# Side-chain replacements in a minibinder against a Barwin domain-containing protein

The target was a Barwin domain-containing protein from Agaricomycetes incertae sedis.

Target sequence: MHFSTLLLTAFAATAAYACTSCPHPGTFSGNIAGYPSATENYCGVTLTSSQVGASISNSFLDPPDESPCGEAITVTLTSDGKTTQAIVVNFGNSLSVGDVNLTTNGLAALAPDSDPNHGTGPGSWTFN

Starting binder sequence: MKPYEKKIFDMVVDEAQEQIKKGYLTPGDFQMIIKEMQALYKEGKLDKAIEFYEEVAEEKGVPEEILKDFRERLKKYLEEEGIKL

Co-folded model of the target and the binder:
Amino acid sequence: MHFSTLLLTAFAATAAYACTSCPHPGTFSGNIAGYPSATENYCGVTLTSSQVGASISNSFLDPPDESPCGEAITVTLTSDGKTTQAIVVNFGNSLSVGDVNLTTNGLAALAPDSDPNHGTGPGSWTFN
Amino acid sequence: MKPYEKKIFDMVVDEAQEQIKKGYLTPGDFQMIIKEMQALYKEGKLDKAIEFYEEVAEEKGVPEEILKDFRERLKKYLEEEGIKL
């Protein structure tokens, strides 16, 4: 309980908290890949230069769910445990439910060395 | 959703996205279409949801040849699956 508590707290701090009151509770797992252009912004959400755009599965538009446009998400890259915040701005039918594509700044934020080519691979994400 | 209902919904979503890429629809149009289609589906009116998309697309200036191609692709899917809406 003493030193193990600090270590467990650190693991909890690095994990995204699953949303309990949102339309899409739970943790989604899949592949993190690139989303080369924010010009495909089906939600019409204006991003600042520091904000990360996300594309998620068309399945999140299926009724009875409400559209997640503009919702904040927390994305975790499994390989290094790094996280980034992103905003849902796009949808794709080629994405499995747990897949997420990020703008280049998001991939760089997940990468251990800020190289966006190293910010891809298995990961997880939640709605905030 | 039943599998065929999801496929139909996905076909409309994909079509609306393509018409944004072509410049006929806006992101605001997309959000309005999705919201109304979700509501109509919840009422058991998937056929009306499809009609709503077509009405908005026509009003926004999507060319009739594009609308006809979409309707033909949807009709082909329904016939192949033996589905009547």

All structures and all gains or losses in binding described here were computational predictions, and none was checked by experiment.

## F30→Y

The first mutant carried F30→Y in the binder's second helix and scored below the starting design. The replacement added a polar hydroxyl to an aromatic ring. Neither design could be placed reliably on the target, so no contact accounted for the decline. The starting design remained the running best.

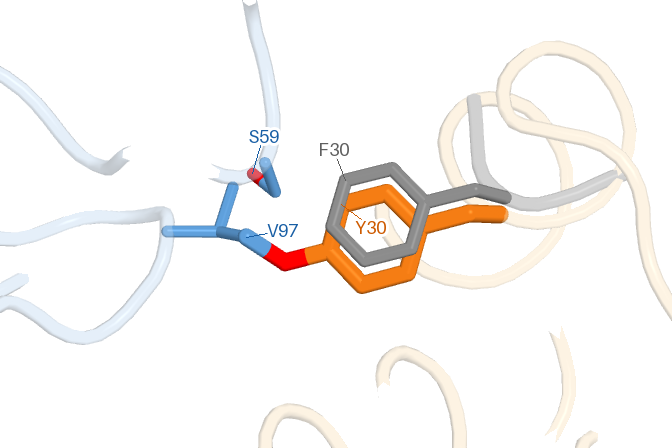
F30→Y near target S59 and V97, with the old binder overlaid on the new pose, the old side chain gray, the new one orange and target residues blue. Here and below, any dashes link polar atoms that lie close in one sampled model; the text follows the consensus of the predictions, so the two can differ.

## Q17→V/P27→A

Combining Q17→V in the binder's first helix with P27→A in its second gave a mutant inferior by the score to the running best. A polar amide and a rigid proline ring were removed together. The binding pose stayed uncertain, and neither replacement could be blamed individually.

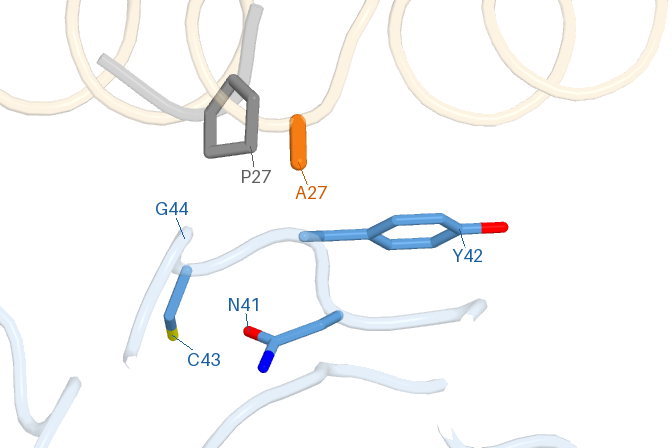
P27→A with target N41, Y42, C43 and G44.

## Y41→E

With Y41→E in its second helix, the binder scored below the running best. A broad aromatic side chain had become a flexible, negatively charged one. Without a dependable pose, losing the ring could not be distinguished from gaining the charge as the cause.

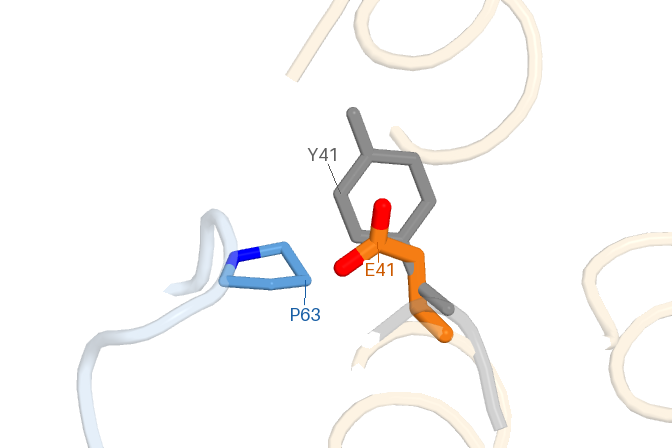
Y41→E beside target P63.

## Q38→R

The second-helix replacement Q38→R was inferior by the score. Arginine lengthened the side chain and exchanged a neutral amide, able to donate and accept hydrogen bonds, for a positively charged donor. No trustworthy contacts showed which difference mattered.

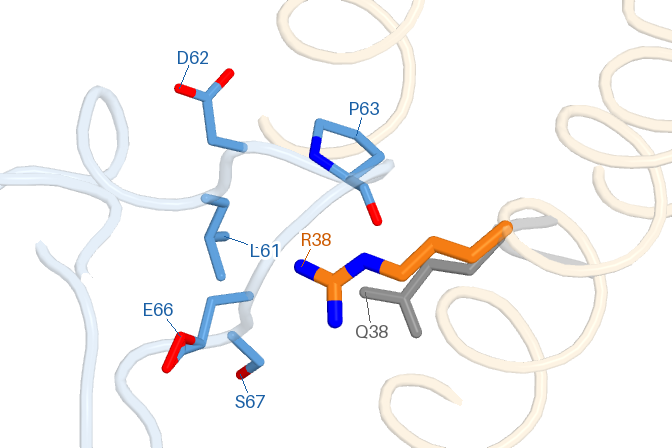
Q38→R among target L61, D62, P63, E66 and S67, with the old binder overlaid on the new pose.

## Q17→W

The mutant bearing Q17→W in the first helix scored below the running best. A bulky indole took the place of a slender polar group and may have been harder to accommodate, although the modelled complex was too uncertain to confirm this.

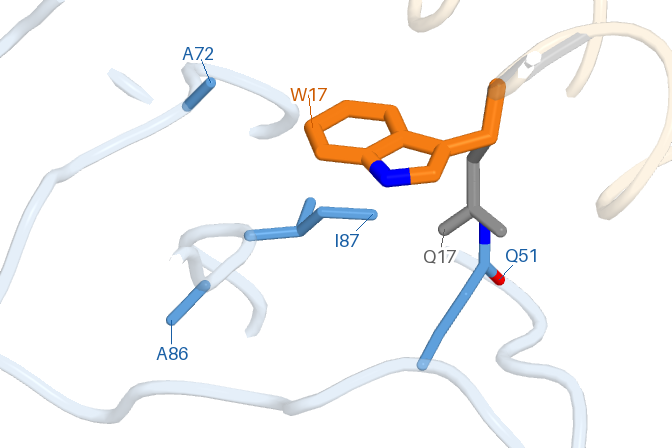
Q17→W with target Q51, A72, A86 and I87, the old binder superimposed on the new pose.

## Q31→V

Q31→V, in the second helix, left the binder inferior by the score to the running best. Valine offered no side-chain hydrogen bonds and a lower tendency to form helices. Either could have contributed, but there was no settled interface to inspect.

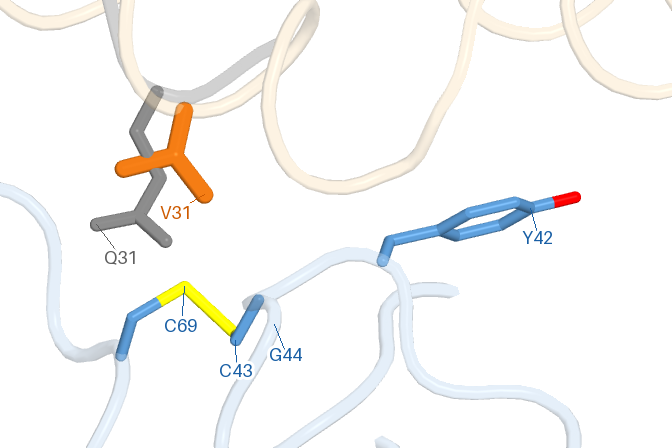
Q31→V with target Y42, C43, G44 and C69.

## I20→A/Q31→E

The double mutant I20→A/Q31→E scored below the running best. It trimmed a hydrophobic side chain in the binder's first helix and turned an amide into an acid in the second. Its placement was unreliable, and the two effects could not be separated.

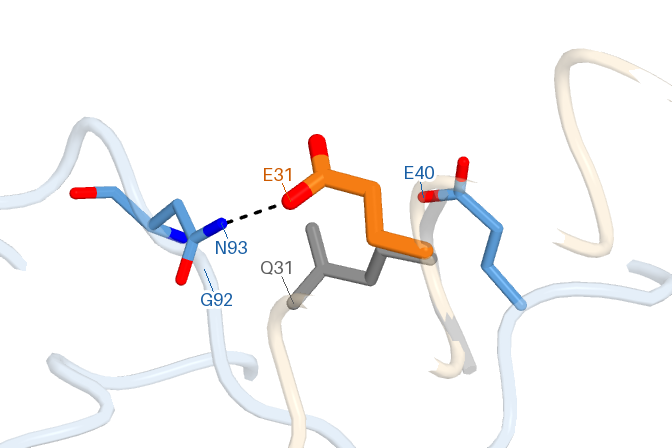
Q31→E near target E40, G92 and N93, with the old binder overlaid on the new pose.

## I34→M

By the score, I34→M in the binder's second helix was inferior to the running best. Methionine preserved hydrophobic character but traded a branched shape for a longer, more flexible one. No reliable contacts explained the result.

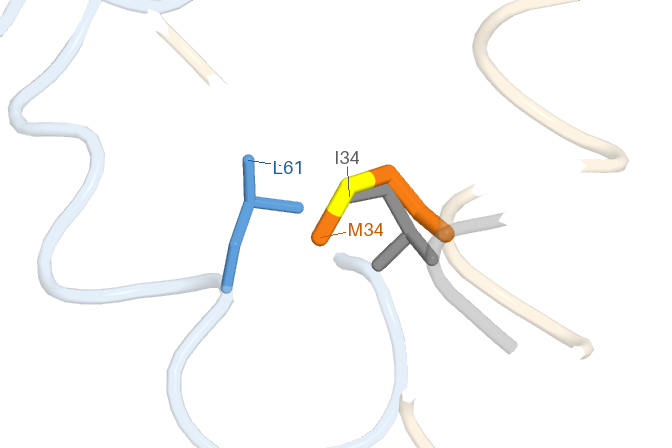
I34→M beside target L61.

## I34→A

I34→A, at the same binder position, scored below the running best. It reduced the side chain to a methyl group, and the pose remained unresolved. Taken with the methionine mutant, it suggested that isoleucine's particular size and shape suited this site.

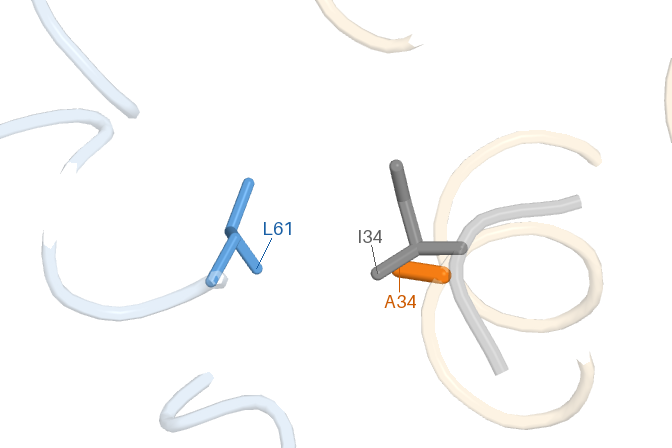
I34→A beside target L61.

## Y41→F

The Y41→F mutant scored about level with the running best. Its second-helix phenylalanine made only glancing contact with target P63, and the original tyrosine had no dependable placement for comparison. The hydroxyl appeared dispensable, but the replacement was not carried forward.

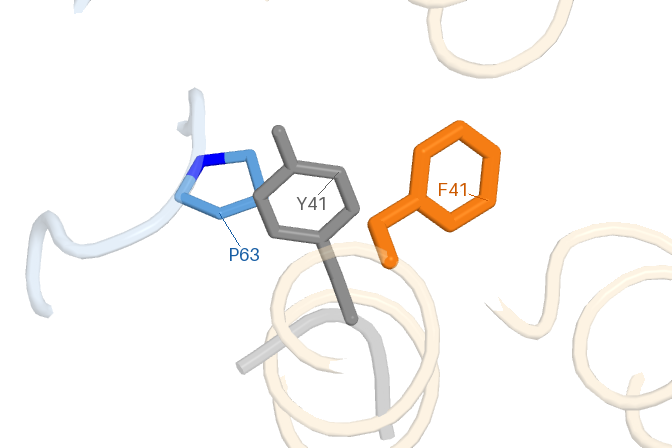
Y41→F next to target P63.

## Y41→Q

Y41→Q made the binder inferior by the score, and no clear pose emerged. Both glutamine and glutamate had now fallen short at this second-helix position, whereas phenylalanine was tolerated. The pattern pointed to a preference for an aromatic ring, whether for target contact or for the binder's own packing.

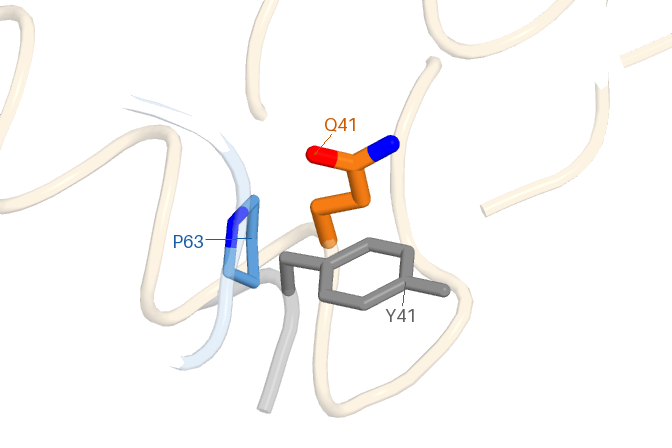
Y41→Q next to target P63.

## Q38→S

With Q38→S in the second helix, the mutant was roughly equal by the score to the running best. Serine kept the position neutral and polar while shortening its reach, but the pose was too doubtful to interpret. The starting design was retained.

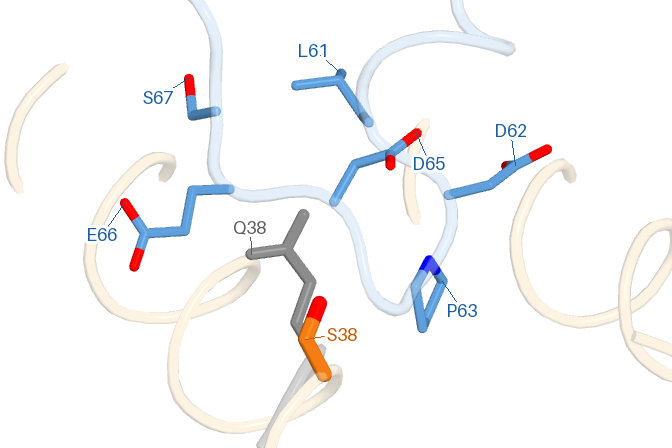
Q38→S among target L61, D62, P63, D65, E66 and S67.

## F9→W

The first-helix replacement F9→W scored far above the running best. With phenylalanine, the binder had lacked a well-defined position on the target. Now binder W9 formed a hydrogen bond to target D62 and lay against both D62 and P63.

Tryptophan supplied a ring NH, suited to an acidic partner, and a wider aromatic surface, suited to proline. That combination plausibly anchored the binder to this target loop in one orientation. The mutant became the running best.

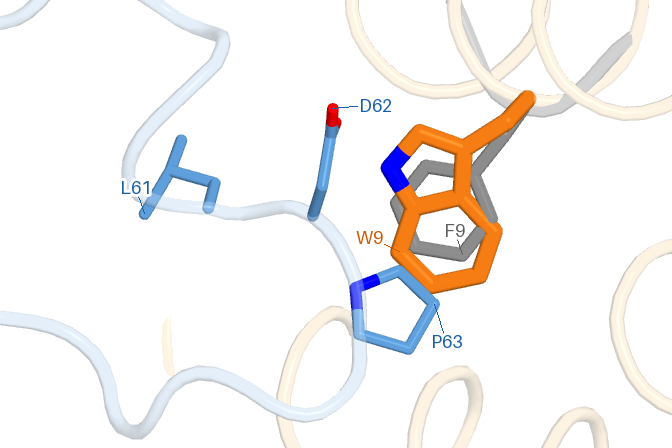
F9→W with target L61, D62 and P63, the old binder superimposed on the new pose.

## F30→V

Introduced into the W9 design, the second-helix replacement F30→V scored far below the running best. Binder F30 had touched both Y42 and L61 of the target, whereas the smaller valine reached only Y42.

Other contacts shifted too. Binder Q31 lost its hydrogen bond to target S67 and its packing against C69, while gaining a hydrogen bond to the backbone of target C43. Binder Q17 gained one to the backbone of target F91. These new bonds apparently did not make up for the lost contacts, including a ring that bridged two hydrophobic target residues. F30 was kept.

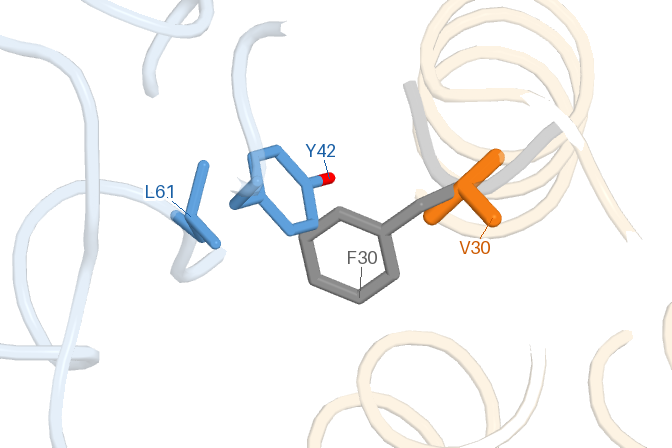
F30→V with target Y42 and L61.

## D14→E

D14→E, in the first helix, was superior by the score to the running best. Binder D14 had hydrogen-bonded to target N58 and N93 and rested against N93. Glutamate, with the same charge and one more methylene, retained only the packing against N93.

The contacts therefore did not explain the gain. Glutamate's greater preference for helices was one possible cause, since a residue can help by supporting the binder's fold. E14 joined W9 in the running best.

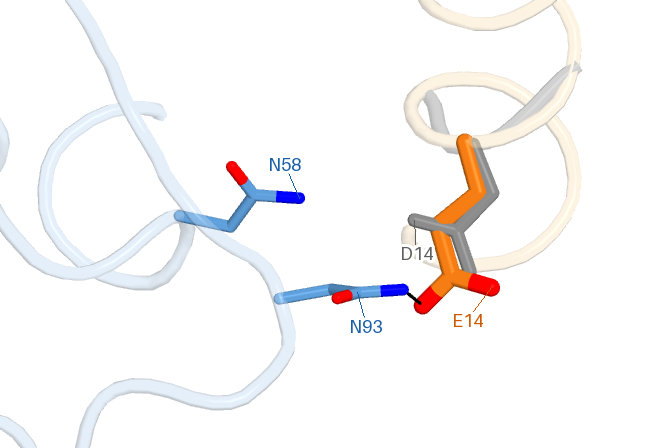
D14→E with target N58 and N93.

## I20→V/K42→L

The mutant pairing I20→V in the first helix with K42→L in the second scored above the running best. Binder V20 touched target Y42, as isoleucine had. Binder K42 had met only target P64, while leucine lay against both P63 and P64.

An uncharged, hydrophobic side chain seemed a good match for two adjacent proline rings. Neither replacement was tested alone, however, so the credit belonged to the pair. Both were carried forward.

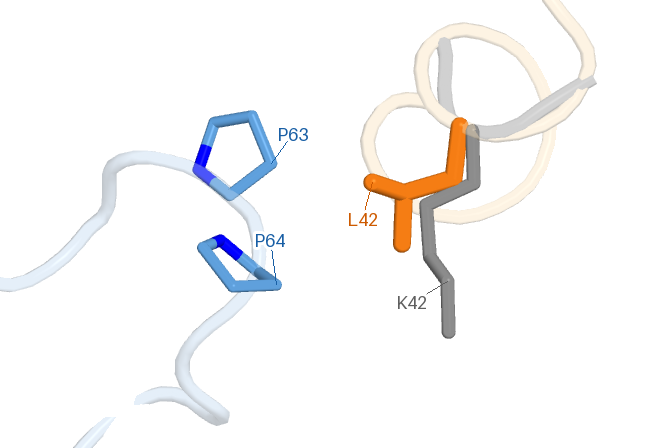
K42→L beside target P63 and P64, with the old binder overlaid on the new pose.

## W9→F/Q38→R

W9→F/Q38→R, which altered the binder's first and second helices, was far inferior by the score. In the running best, W9 had hydrogen-bonded to target D62 and covered D62 and P63. Binder Q38 had also touched P63 and formed hydrogen bonds to the target backbone at L61 and D65.

The mutant could no longer be positioned with confidence. Reversing the earlier tryptophan gain probably contributed, but Q38→R had also been unfavorable alone in the starting design, so their shares were unknown. Neither replacement was kept.

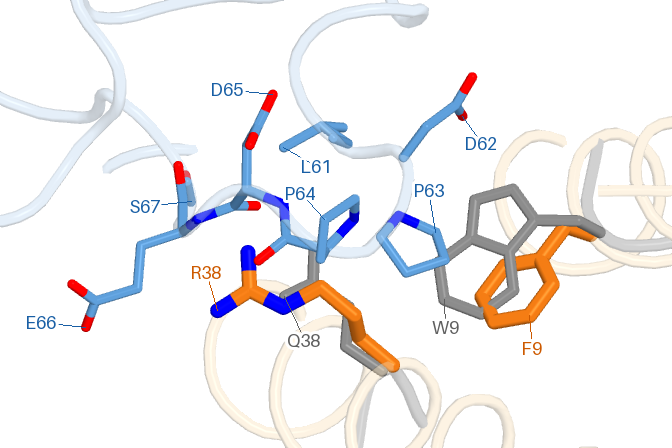
W9→F/Q38→R along target residues L61 through S67, with the mutant overlaid on the earlier design's pose.

## K6→T/E14→N

Together, the first-helix replacements K6→T/E14→N scored far below the running best. Binder K6 had lain against target D62 and formed a salt bridge with it, while binder E14 had touched target N93. The mutant had no reliable binding arrangement.

Short, neutral threonine could not supply that salt bridge, and asparagine was less suited to a helix than glutamate. Either or both might have caused the decline, and the running best stood.

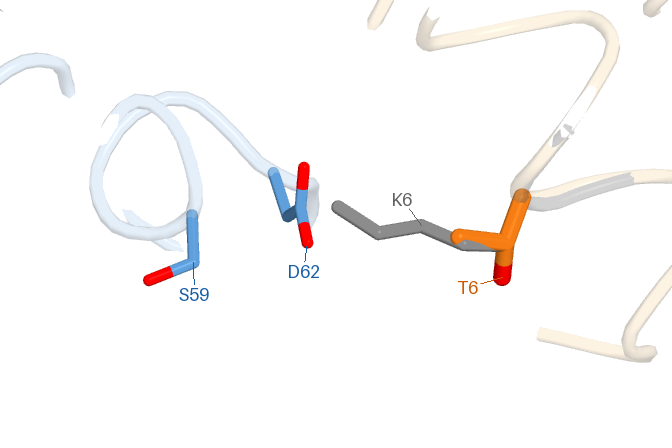
K6→T near target S59 and D62, with the mutant overlaid on the earlier design's pose.

## Q17→V

On its own, Q17→V in the first helix was far inferior by the score to the running best. Binder Q17 had rested against target Y42 and hydrogen-bonded to target N58, but with valine the pose became uncertain. Glutamine probably offered the reach and polar tip needed to serve both partners. That reading also fitted the earlier declines with tryptophan and with the valine double mutant. Q17 was retained.

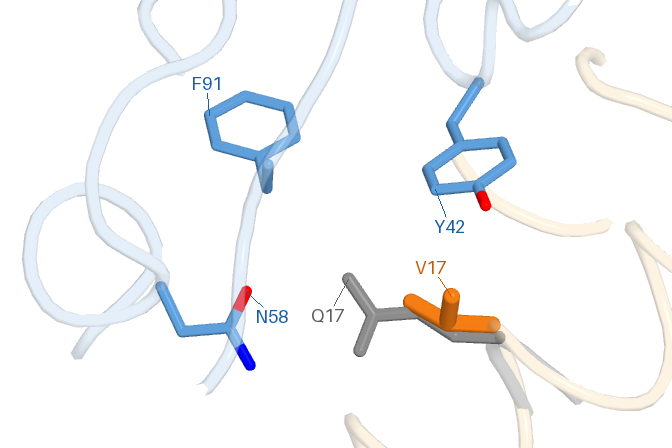
Q17→V with target Y42, N58 and F91.

## The final design: F9→W/D14→E/I20→V/K42→L

The best design overall carried F9→W/D14→E/I20→V/K42→L. It scored far above the starting design, and its interface was predicted with confidence.

Final binder sequence: MKPYEKKIWDMVVEEAQEQVKKGYLTPGDFQMIIKEMQALYLEGKLDKAIEFYEEVAEEKGVPEEILKDFRERLKKYLEEEGIKL

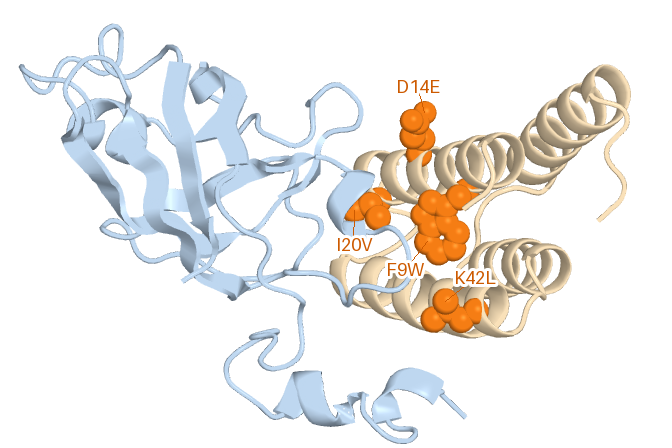
The whole final complex, with the target pale blue, the binder pale orange and the side chains from F9→W/D14→E/I20→V/K42→L as orange spheres.

## What the predictions favored against this target

The predictions favored two binder helices laid across a site made mostly of loops. At target D62 and P63, the clearest preference was for binder W9, a large aromatic side chain with a hydrogen-bond donor. Binder K6 added a complementary positive charge, while binder D10 placed a like charge near D62, a possible liability that went untested. The target prolines took largely nonpolar partners, with binder M1 and Y41 against P63 and binder L42 against P63 and P64. The neutral amide of binder Q38 bonded to the neighboring target backbone.

Around target Y42 and L61, the favored binder residues were an aromatic F30 spanning both, a branched I34 against L61, and V20 and P27 against Y42. Polar contacts bordered this patch: binder Q17 bonded to target N58, binder Q31 to target S67 and the Y42 backbone, and binder K21 paired with target E40. At binder position 14, beside target N93, glutamate was preferred to aspartate.

The predictions argued most strongly against valine at binder positions 17 and 30, and against the paired replacements that removed W9 with Q38 or K6 with E14. On weaker evidence from uncertain poses, they also disfavored tryptophan at 17, tyrosine at 30, valine at 31, methionine or alanine at 34, arginine at 38, and glutamate or glutamine in place of the aromatic ring at 41.